# Substitutions in a minibinder against an HTH arsR-type domain-containing protein

The target is an HTH arsR-type domain-containing protein from Mycoplasmatota.

Target sequence: MNQDKAMMFKALSDENRLTILELLIQGETCGCTLIDKLPISQPTMTYHLNYLANAGLITSCKEGIWKKHHVDKAKIDELIDFLTALKTSEGTCRHD

Starting binder sequence: SISREELKDIIDGAYALVEFLAKNPDESSRELAEEVAEAALSIIDDEDEKKAAREGFDKILGKS

Structure prediction before any mutation:
């Protein structure tokens, strides 16, 4: 559980992967158009997309000849909730 | 428990998450970015590291 969250945060902490996520949110869902938007090689793009998918931050599917990618916003919300819960646990004592 | 490497990964990811949220023009995303930064700071025990992290988050948030 905490290890899964650490892996997701690590997946976010790369300049290329963050740019990929931003492009996907903006609607650039096709792998073929993503490669045109970043100054990286196709193998590096594939590596980063797989990293994000394995971390659970994106979902990928094949629709005929197209490979489409979407950010899993629920996973982003889970990371935010995780950090918020850590803050609350550290700074709040509610049991009387 | 959170290992030292896991903590580093969480903090590095929190920086990225704050930057991601801060680039969003939505006002609620901006408020969320500030909440994330504060939460990340709360889990850093070392005062020198916390100060450095606060300066980093302030730089990101001051640009939005």
């Amino acid at each position: 559980m905490n290890q899964d969250k650490a892996m997701m945060f690590k997946a976010l902490s790369d300049e290329n992967r963050l740019t990929i996520l931003e492009l996907l949110i903006q609607g650039e869902t096709c792998g073929c158009t993503l490669i045109d938007k970043l100054p990286i090689s196709q193998p590096t793009m594939t590596y980063h997309l797989n990293y994000l998918a394995n971390a659970g931050l994106i979902t990928s599917c094949k629709e005929g000849i197209w490979k489409k990618h979407h950010v899993d916003k629920a996973k982003i919300d889970e990371l935010i909730d995780f950090l918020t819960a850590l803050k609350t646990s550290e700074g709040t004592c509610r049991h009387d | 428990s959170i290992s030292r490497e896991e903590l580093k990964d969480i903090i590095d990811g929190a920086y990225a998450l704050v930057e991601f949220l801060a680039k969003n023009p939505d006002e609620s995303s901006r408020e969320l970015a500030e909440e994330v930064a504060e939460a990340a700071l709360s889990i850093i025990d070392d005062e020198d590291e916390k100060k450095a992290a606060r300066e980093g988050f302030d730089k990101i948030l001051g640009k939005s």

All structures and binding effects described here come from computation, not measurement.

## Design 1: glutamate 38 to glutamine

Glu38, in the binder's second helix, rests against target Lys87. Predicted affinity for the glutamine variant stays about the same, and the starting design remains the incumbent. Gln38 only grazes Lys87, while binder Leu17 gains contact with target Leu12. The negative charge at position 38 seems to contribute little.

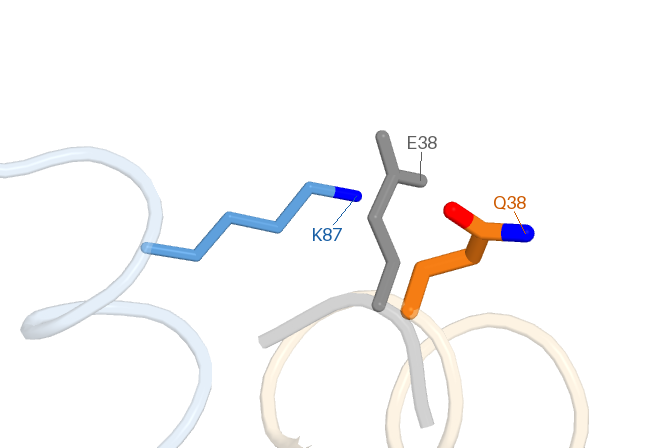
Glutamate 38 to glutamine beside target Lys87, with the old side chain in gray, the new one in orange and the target residue in blue. Here and below, any dashes link polar atoms that lie close in one sampled model; the text counts only contacts that most of the models share.

## Design 2: isoleucine 10 to leucine

Ile10, in the binder's first helix, lies against target Ala6, Phe9 and Phe82. Leucine makes predicted binding far weaker and is discarded. The variant has no reliably modelled complex, so its contacts are unknown. Because the two residues are isomers, this hydrophobic patch probably discriminates by side-chain shape.

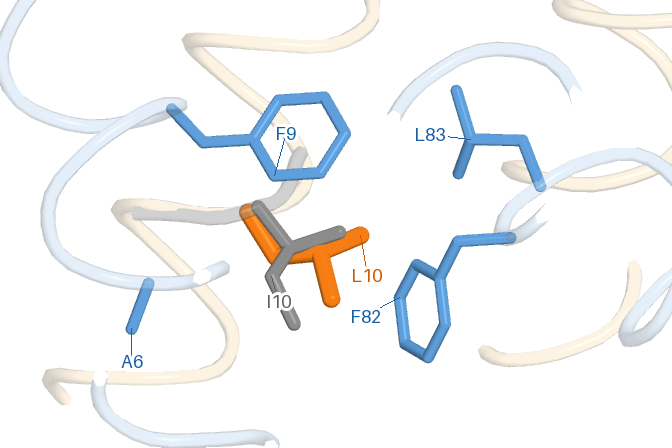
Isoleucine 10 to leucine, with target Ala6, Phe9, Phe82 and Leu83.

## Design 3: alanine 14 to threonine, leucine 17 to serine, alanine 39 to valine

In the binder's first helix, Ala14 brushes target Phe9 and Leu83, and Leu17 meets target Ile80. In the second, Ala39 sits against target Leu83 and Lys87. The combination greatly weakens the predicted interaction, and the incumbent stands. No dependable binding geometry emerges. Serine may remove useful hydrophobic surface, and the branched replacements for alanine may crowd the interface, but these effects cannot be separated.

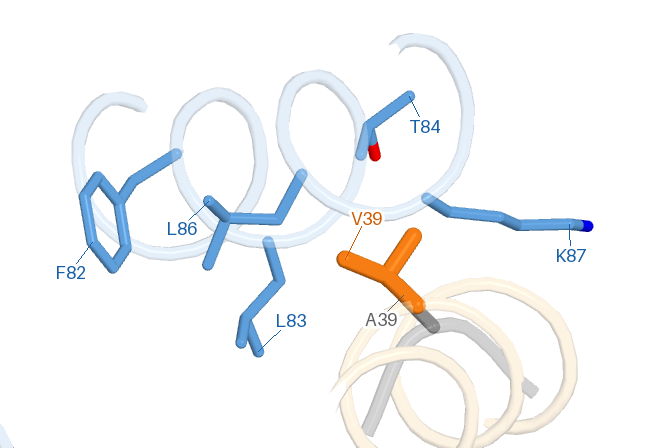
Alanine 39 to valine, overlaid on the earlier design's pose, with target Phe82, Leu83, Thr84, Leu86 and Lys87.

## Design 4: phenylalanine 20 to tyrosine

Phe20, in the binder's first helix, nestles among target Leu18, Leu21, Glu22 and Ile25. Predicted affinity for the tyrosine variant drops sharply, so phenylalanine stays. The variant cannot be placed on the target with any certainty. Plausibly, the added hydroxyl finds neither room nor a hydrogen-bond partner in this largely nonpolar site.

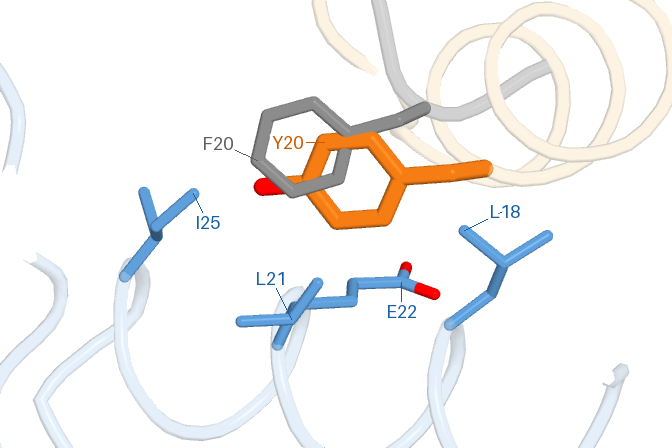
Phenylalanine 20 to tyrosine, with target Leu18, Leu21, Glu22 and Ile25.

## Design 5: alanine 16 to glycine

Ala16, in the binder's first helix, contacts target Leu12 and Leu18. Glycine makes modelled binding stronger, and this design becomes the incumbent. Gly16 makes little contact with either leucine, but binder Leu17 now reaches target Leu12, and binder Phe20 exchanges target Leu18 and Glu22 for Ile76. Binder Glu19 also comes close to the like-charged target Glu22. Although glycine usually destabilizes helices, removing the methyl group may let the neighboring hydrophobic residues seat better.

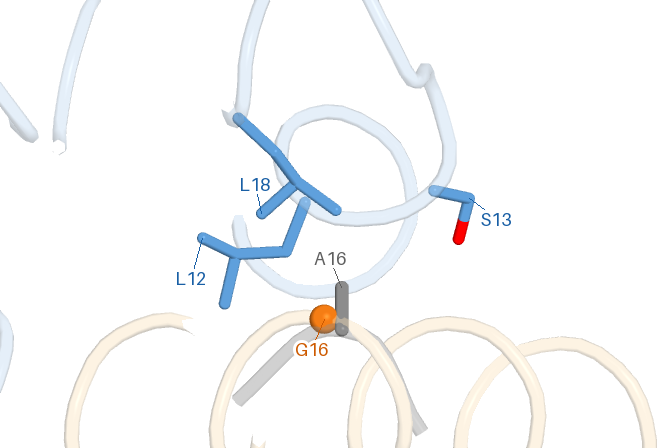
Alanine 16 to glycine, with target Leu12, Ser13 and Leu18.

## Design 6: aspartate 9 to threonine

Asp9, in the binder's first helix, lies against target Lys10 and forms a salt bridge with it. The main finding is that threonine strengthens the predicted interaction, and it is carried forward. Thr9 still touches Lys10 and adds target Met1. The extra packing may outweigh the salt bridge, since ion pairs exposed to water often contribute little.

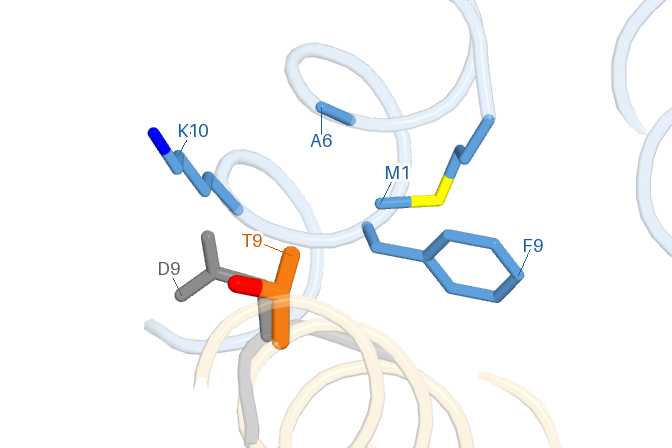
Aspartate 9 to threonine, with target Met1, Ala6, Phe9 and Lys10.

## Design 7: glutamate 6 to threonine

Glu6, early in the binder's first helix, leans on target Met1 and hydrogen-bonds to its backbone. Predicted affinity for the threonine variant goes down, and Glu6 is retained. Thr6 keeps the packing but loses the hydrogen bond, probably because it is too short to reach.

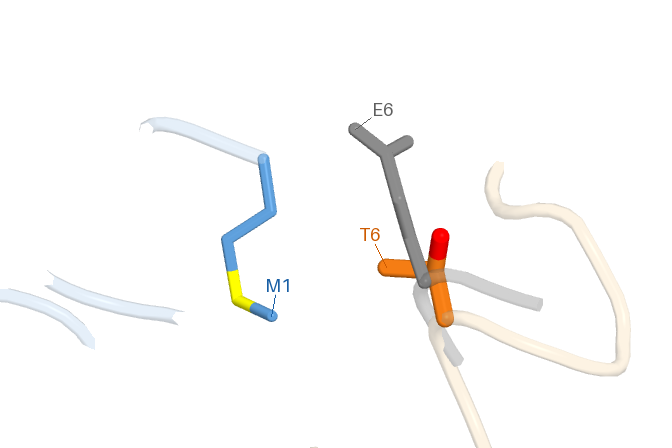
Glutamate 6 to threonine beside target Met1.

## Design 8: glutamate 38 to alanine

In the incumbent, binder Glu38 makes only glancing contact with target Lys87. Alanine makes computed binding essentially no different and is not adopted. Ala38 is similarly marginal to Lys87. Together with the glutamine result, this suggests a peripheral position.

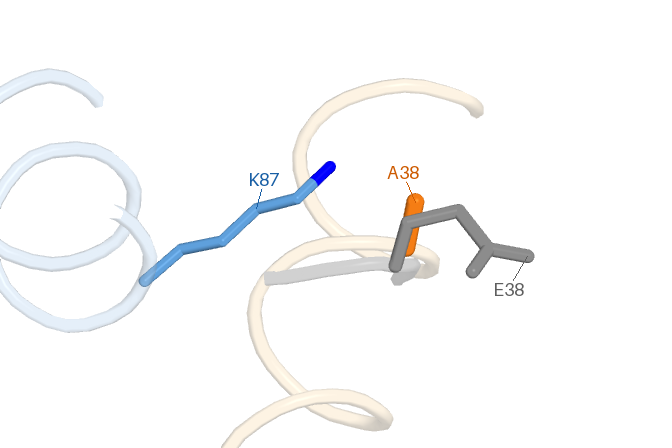
Glutamate 38 to alanine beside target Lys87.

## Design 9: serine 29 to tyrosine

Ser29, in the binder's second helix, has no consistent contact with the target. Tyrosine strengthens the modelled interaction and joins the incumbent. Tyr29 lies against target Lys73, Ile76 and Ile80 and hydrogen-bonds to target Asp77. Binder Pro25 also meets target Ile25, while binder Lys23 loses its packing against target Glu22. The gain likely comes from extending the interface, with the ring covering nonpolar surface and the hydroxyl pairing with a carboxylate.

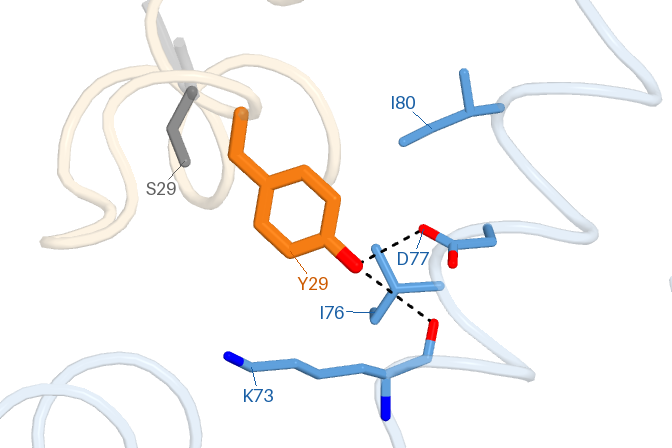
Serine 29 to tyrosine, with target Lys73, Ile76, Asp77 and Ile80.

## Design 10: asparagine 24 to glutamine

Asn24, in the loop after the binder's first helix, rests on target Ile25. Predicted affinity for the glutamine variant falls, and the incumbent is kept. Gln24 scarcely reaches Ile25, binder Pro25 loses that contact, and binder Tyr29 loses target Ile76 and Ile80. The longer side chain may disturb how the loop positions the second helix.

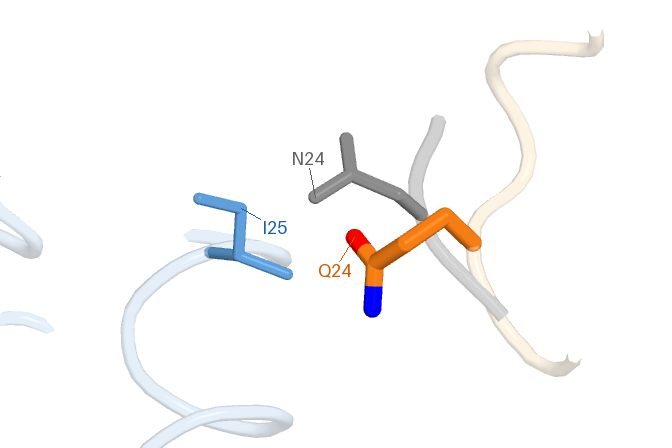
Asparagine 24 to glutamine beside target Ile25.

## Design 11: phenylalanine 20 to valine, leucine 32 to tryptophan, alanine 39 to glutamate

Binder Phe20 now contacts target Leu21, Ile25, Val71 and Ile76. In the binder's second helix, Leu32 touches target Ile80, and Ala39 touches target Leu83, Thr84 and Lys87. Together the substitutions make predicted binding much weaker, and none is kept.

Val20 meets target Leu18, Leu21, Glu22 and Ile25 but misses Val71 and Ile76. Trp32 covers target Lys73, Ile76, Asp77 and Ile80 and hydrogen-bonds to Asp77, while Glu39 hydrogen-bonds to target Thr84 and leaves Lys87. Binder Ile10, Leu17 and Leu21 lose target Phe82, Leu79 and Ile80, respectively. The new contacts apparently fail to repay the disrupted hydrophobic packing, although this design isolates no single cause.

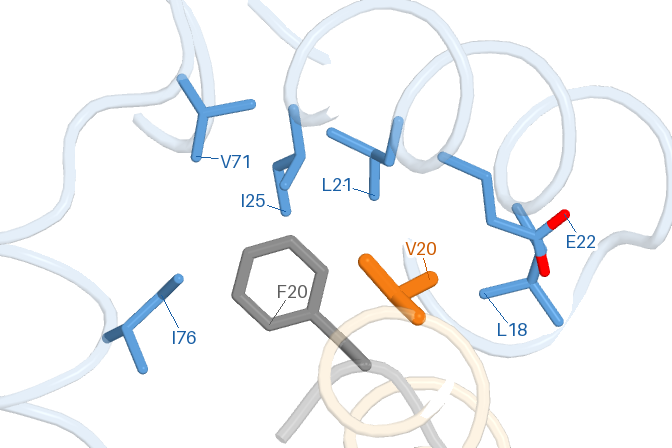
Phenylalanine 20 to valine, with target Leu18, Leu21, Glu22, Ile25, Val71 and Ile76.

## Design 12: alanine 14 to serine

Binder Ala14 lightly touches target Phe9 and Leu83. Serine leaves the predicted interaction roughly as it is, so alanine remains. Ser14 makes the same faint contacts, suggesting that a small side chain fits here even with a hydroxyl.

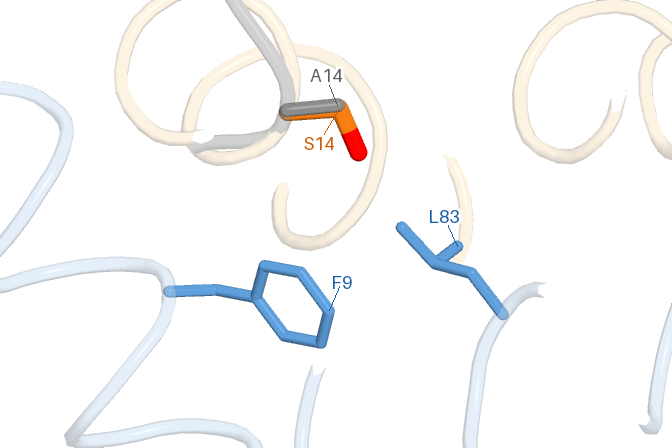
Alanine 14 to serine, with target Phe9 and Leu83.

## Design 13: phenylalanine 20 to valine

Binder Phe20, which contacts target Leu21, Ile25, Val71 and Ile76, is here replaced alone. Predicted affinity for the valine variant falls steeply, and the incumbent stands. Val20 touches target Leu18, Leu21 and Glu22, and the binder shifts position. Some contacts form elsewhere, but binder Thr9 loses target Met1, binder Ile10 loses target Phe82, and the backbone of binder Gly13 loses its hydrogen bond to target Ser13. The phenyl ring appears to anchor the whole first helix.

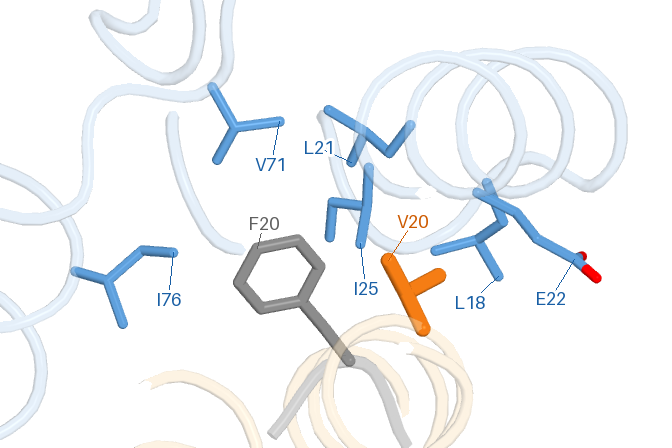
Phenylalanine 20 to valine among target Leu18, Leu21, Glu22, Ile25, Val71 and Ile76.

## Design 14: lysine 23 to leucine

Lys23, at the end of the binder's first helix, forms a salt bridge with target Glu22. Leucine makes little difference to expected binding and is not carried forward. Leu23 only skims target Glu22, Ile25 and Gln26, so the salt bridge seems dispensable in this background.

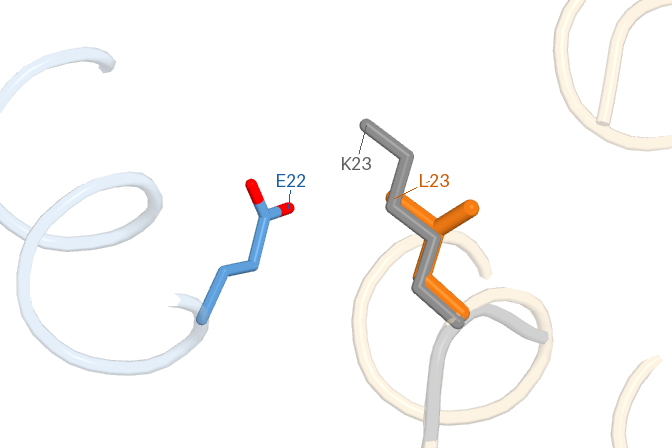
Lysine 23 to leucine beside target Glu22.

## Design 15: alanine 14 to lysine

Binder Ala14 sits just within reach of target Phe9 and Leu83. Lysine severely weakens the computed interaction and is rejected. No trustworthy arrangement of the complex results. Given that serine is tolerated, the likely difficulty is fitting a long, charged side chain into a confined nonpolar space.

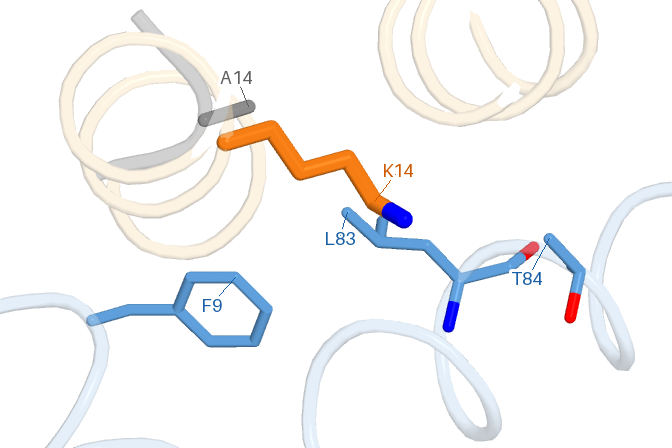
Alanine 14 to lysine, overlaid on the earlier design's pose, with target Phe9, Leu83 and Thr84.

## Design 16: phenylalanine 20 to valine, glutamate 35 to arginine, isoleucine 43 to valine

Binder Phe20 occupies the site formed by target Leu21, Ile25, Val71 and Ile76. In the binder's second helix, Glu35 grazes target Thr84, and Ile43 rests on target Leu86. Predicted affinity for the combined variant is far lower, leaving the incumbent in place.

Arg35 forms a salt bridge with target Asp77 and touches Ile80, and Val43 contacts target Leu83 and Leu86. Val20, however, again misses Val71 and Ile76. The binder shifts, losing the packing of its Ile10 against target Phe82 and the hydrogen bond from its Gly13 to target Ser13. Since Val20 alone produces a similar result, it could account for the loss, and the other substitutions cannot be judged.

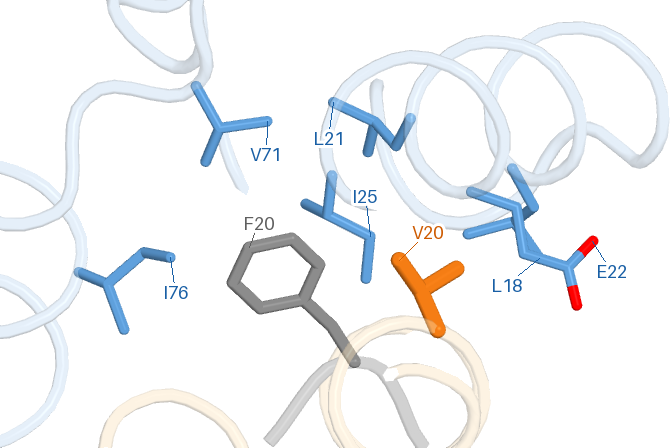
Phenylalanine 20 to valine, shown with target Leu18, Leu21, Glu22, Ile25, Val71 and Ile76.

## Design 17: asparagine 24 to aspartate

The binder's loop residue Asn24 contacts target Ile25. Aspartate makes predicted binding weaker, so asparagine stays. Asp24 keeps Ile25 and adds a salt bridge with target Lys73, and binder Lys23 regains packing against target Glu22. Binder Tyr29, however, loses target Ile80. The glutamine variant shares this loss, hinting that Asn24 helps position the tyrosine.

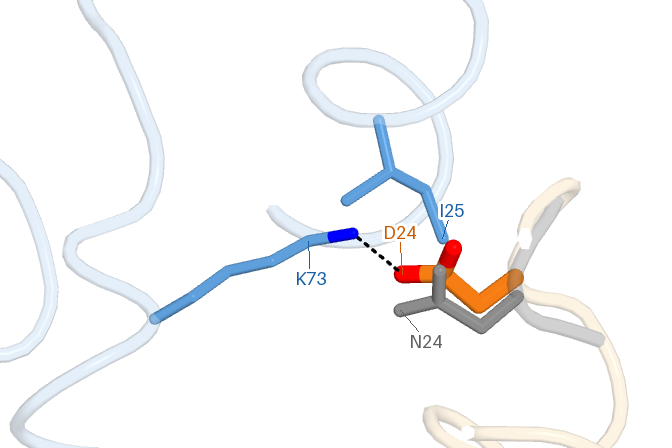
Asparagine 24 to aspartate, with target Ile25 and Lys73.

## Design 18: isoleucine 2 to leucine, glutamate 19 to arginine, lysine 23 to arginine

Ile2, near the binder's N terminus, touches target Leu86. In the first helix, binder Glu19 lies against target Leu18 and near the like-charged target Glu22, with which binder Lys23 forms a salt bridge. This combination strengthens the predicted interaction and becomes the incumbent.

Arg19 keeps Leu18 and forms salt bridges with target Glu15 and Glu22, while Arg23 preserves the bridge to Glu22. Leu2 hardly reaches Leu86, and binder Asp45 comes near the like-charged target Glu90. Turning repulsion into attraction at position 19 is a plausible explanation, but none of these substitutions is tested alone.

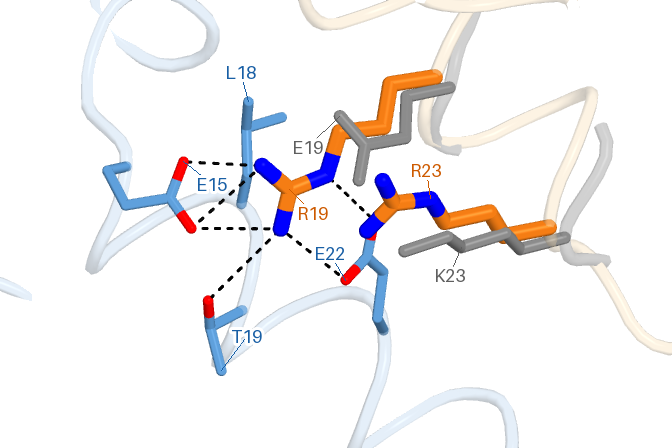
Glutamate 19 to arginine and lysine 23 to arginine, with target Glu15, Leu18, Thr19 and Glu22.

## The final design

Design 18 is the best overall and is predicted to bind far better than the starting sequence. It carries isoleucine 2 to leucine, aspartate 9 to threonine, alanine 16 to glycine, glutamate 19 to arginine, lysine 23 to arginine and serine 29 to tyrosine.

Final binder sequence: SLSREELKTIIDGAYGLVRFLARNPDESYRELAEEVAEAALSIIDDEDEKKAAREGFDKILGKS

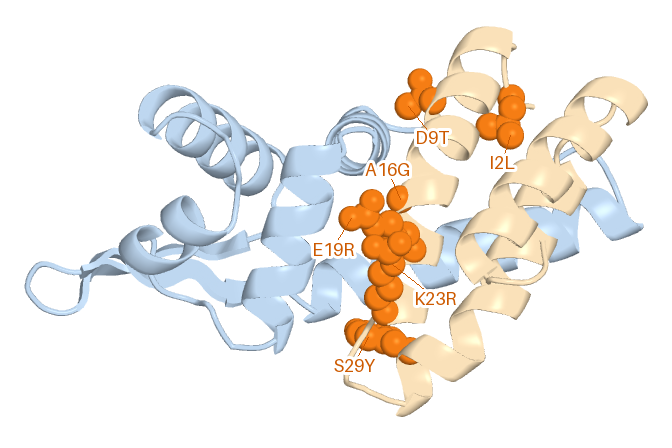
The final complex, with the target in pale blue, the binder in pale orange and side chains that differ from the start as orange spheres.

## What the target wants from a binder

The predictions favor a closely fitted hydrophobic interface, with binder Ile10 against target Phe9 and Phe82, and binder Phe20 against target Leu21, Ile25 and Ile76. Binder Leu17, Leu21, Val36, Ala39 and Ile43 add further packing, and binder Tyr29 extends it while hydrogen-bonding to target Asp77.

Around this core, the predictions favor small binder residues at positions 14 (alanine or serine) and 16 (glycine), along with threonine at 9, glutamate at 6 and asparagine at 24. Arginines at 19 and 23 complement the acidic patch of target Glu15 and Glu22, although their support comes from a combined design. Binder position 38 tolerates glutamine or alanine.

The binder substitutions predicted to be most damaging on their own are leucine at 10, lysine at 14, and tyrosine or valine at 20. Threonine at 6 and glutamine or aspartate at 24 are also disfavored. In these models, an added salt bridge or hydrogen bond does not appear to compensate for disturbed hydrophobic packing.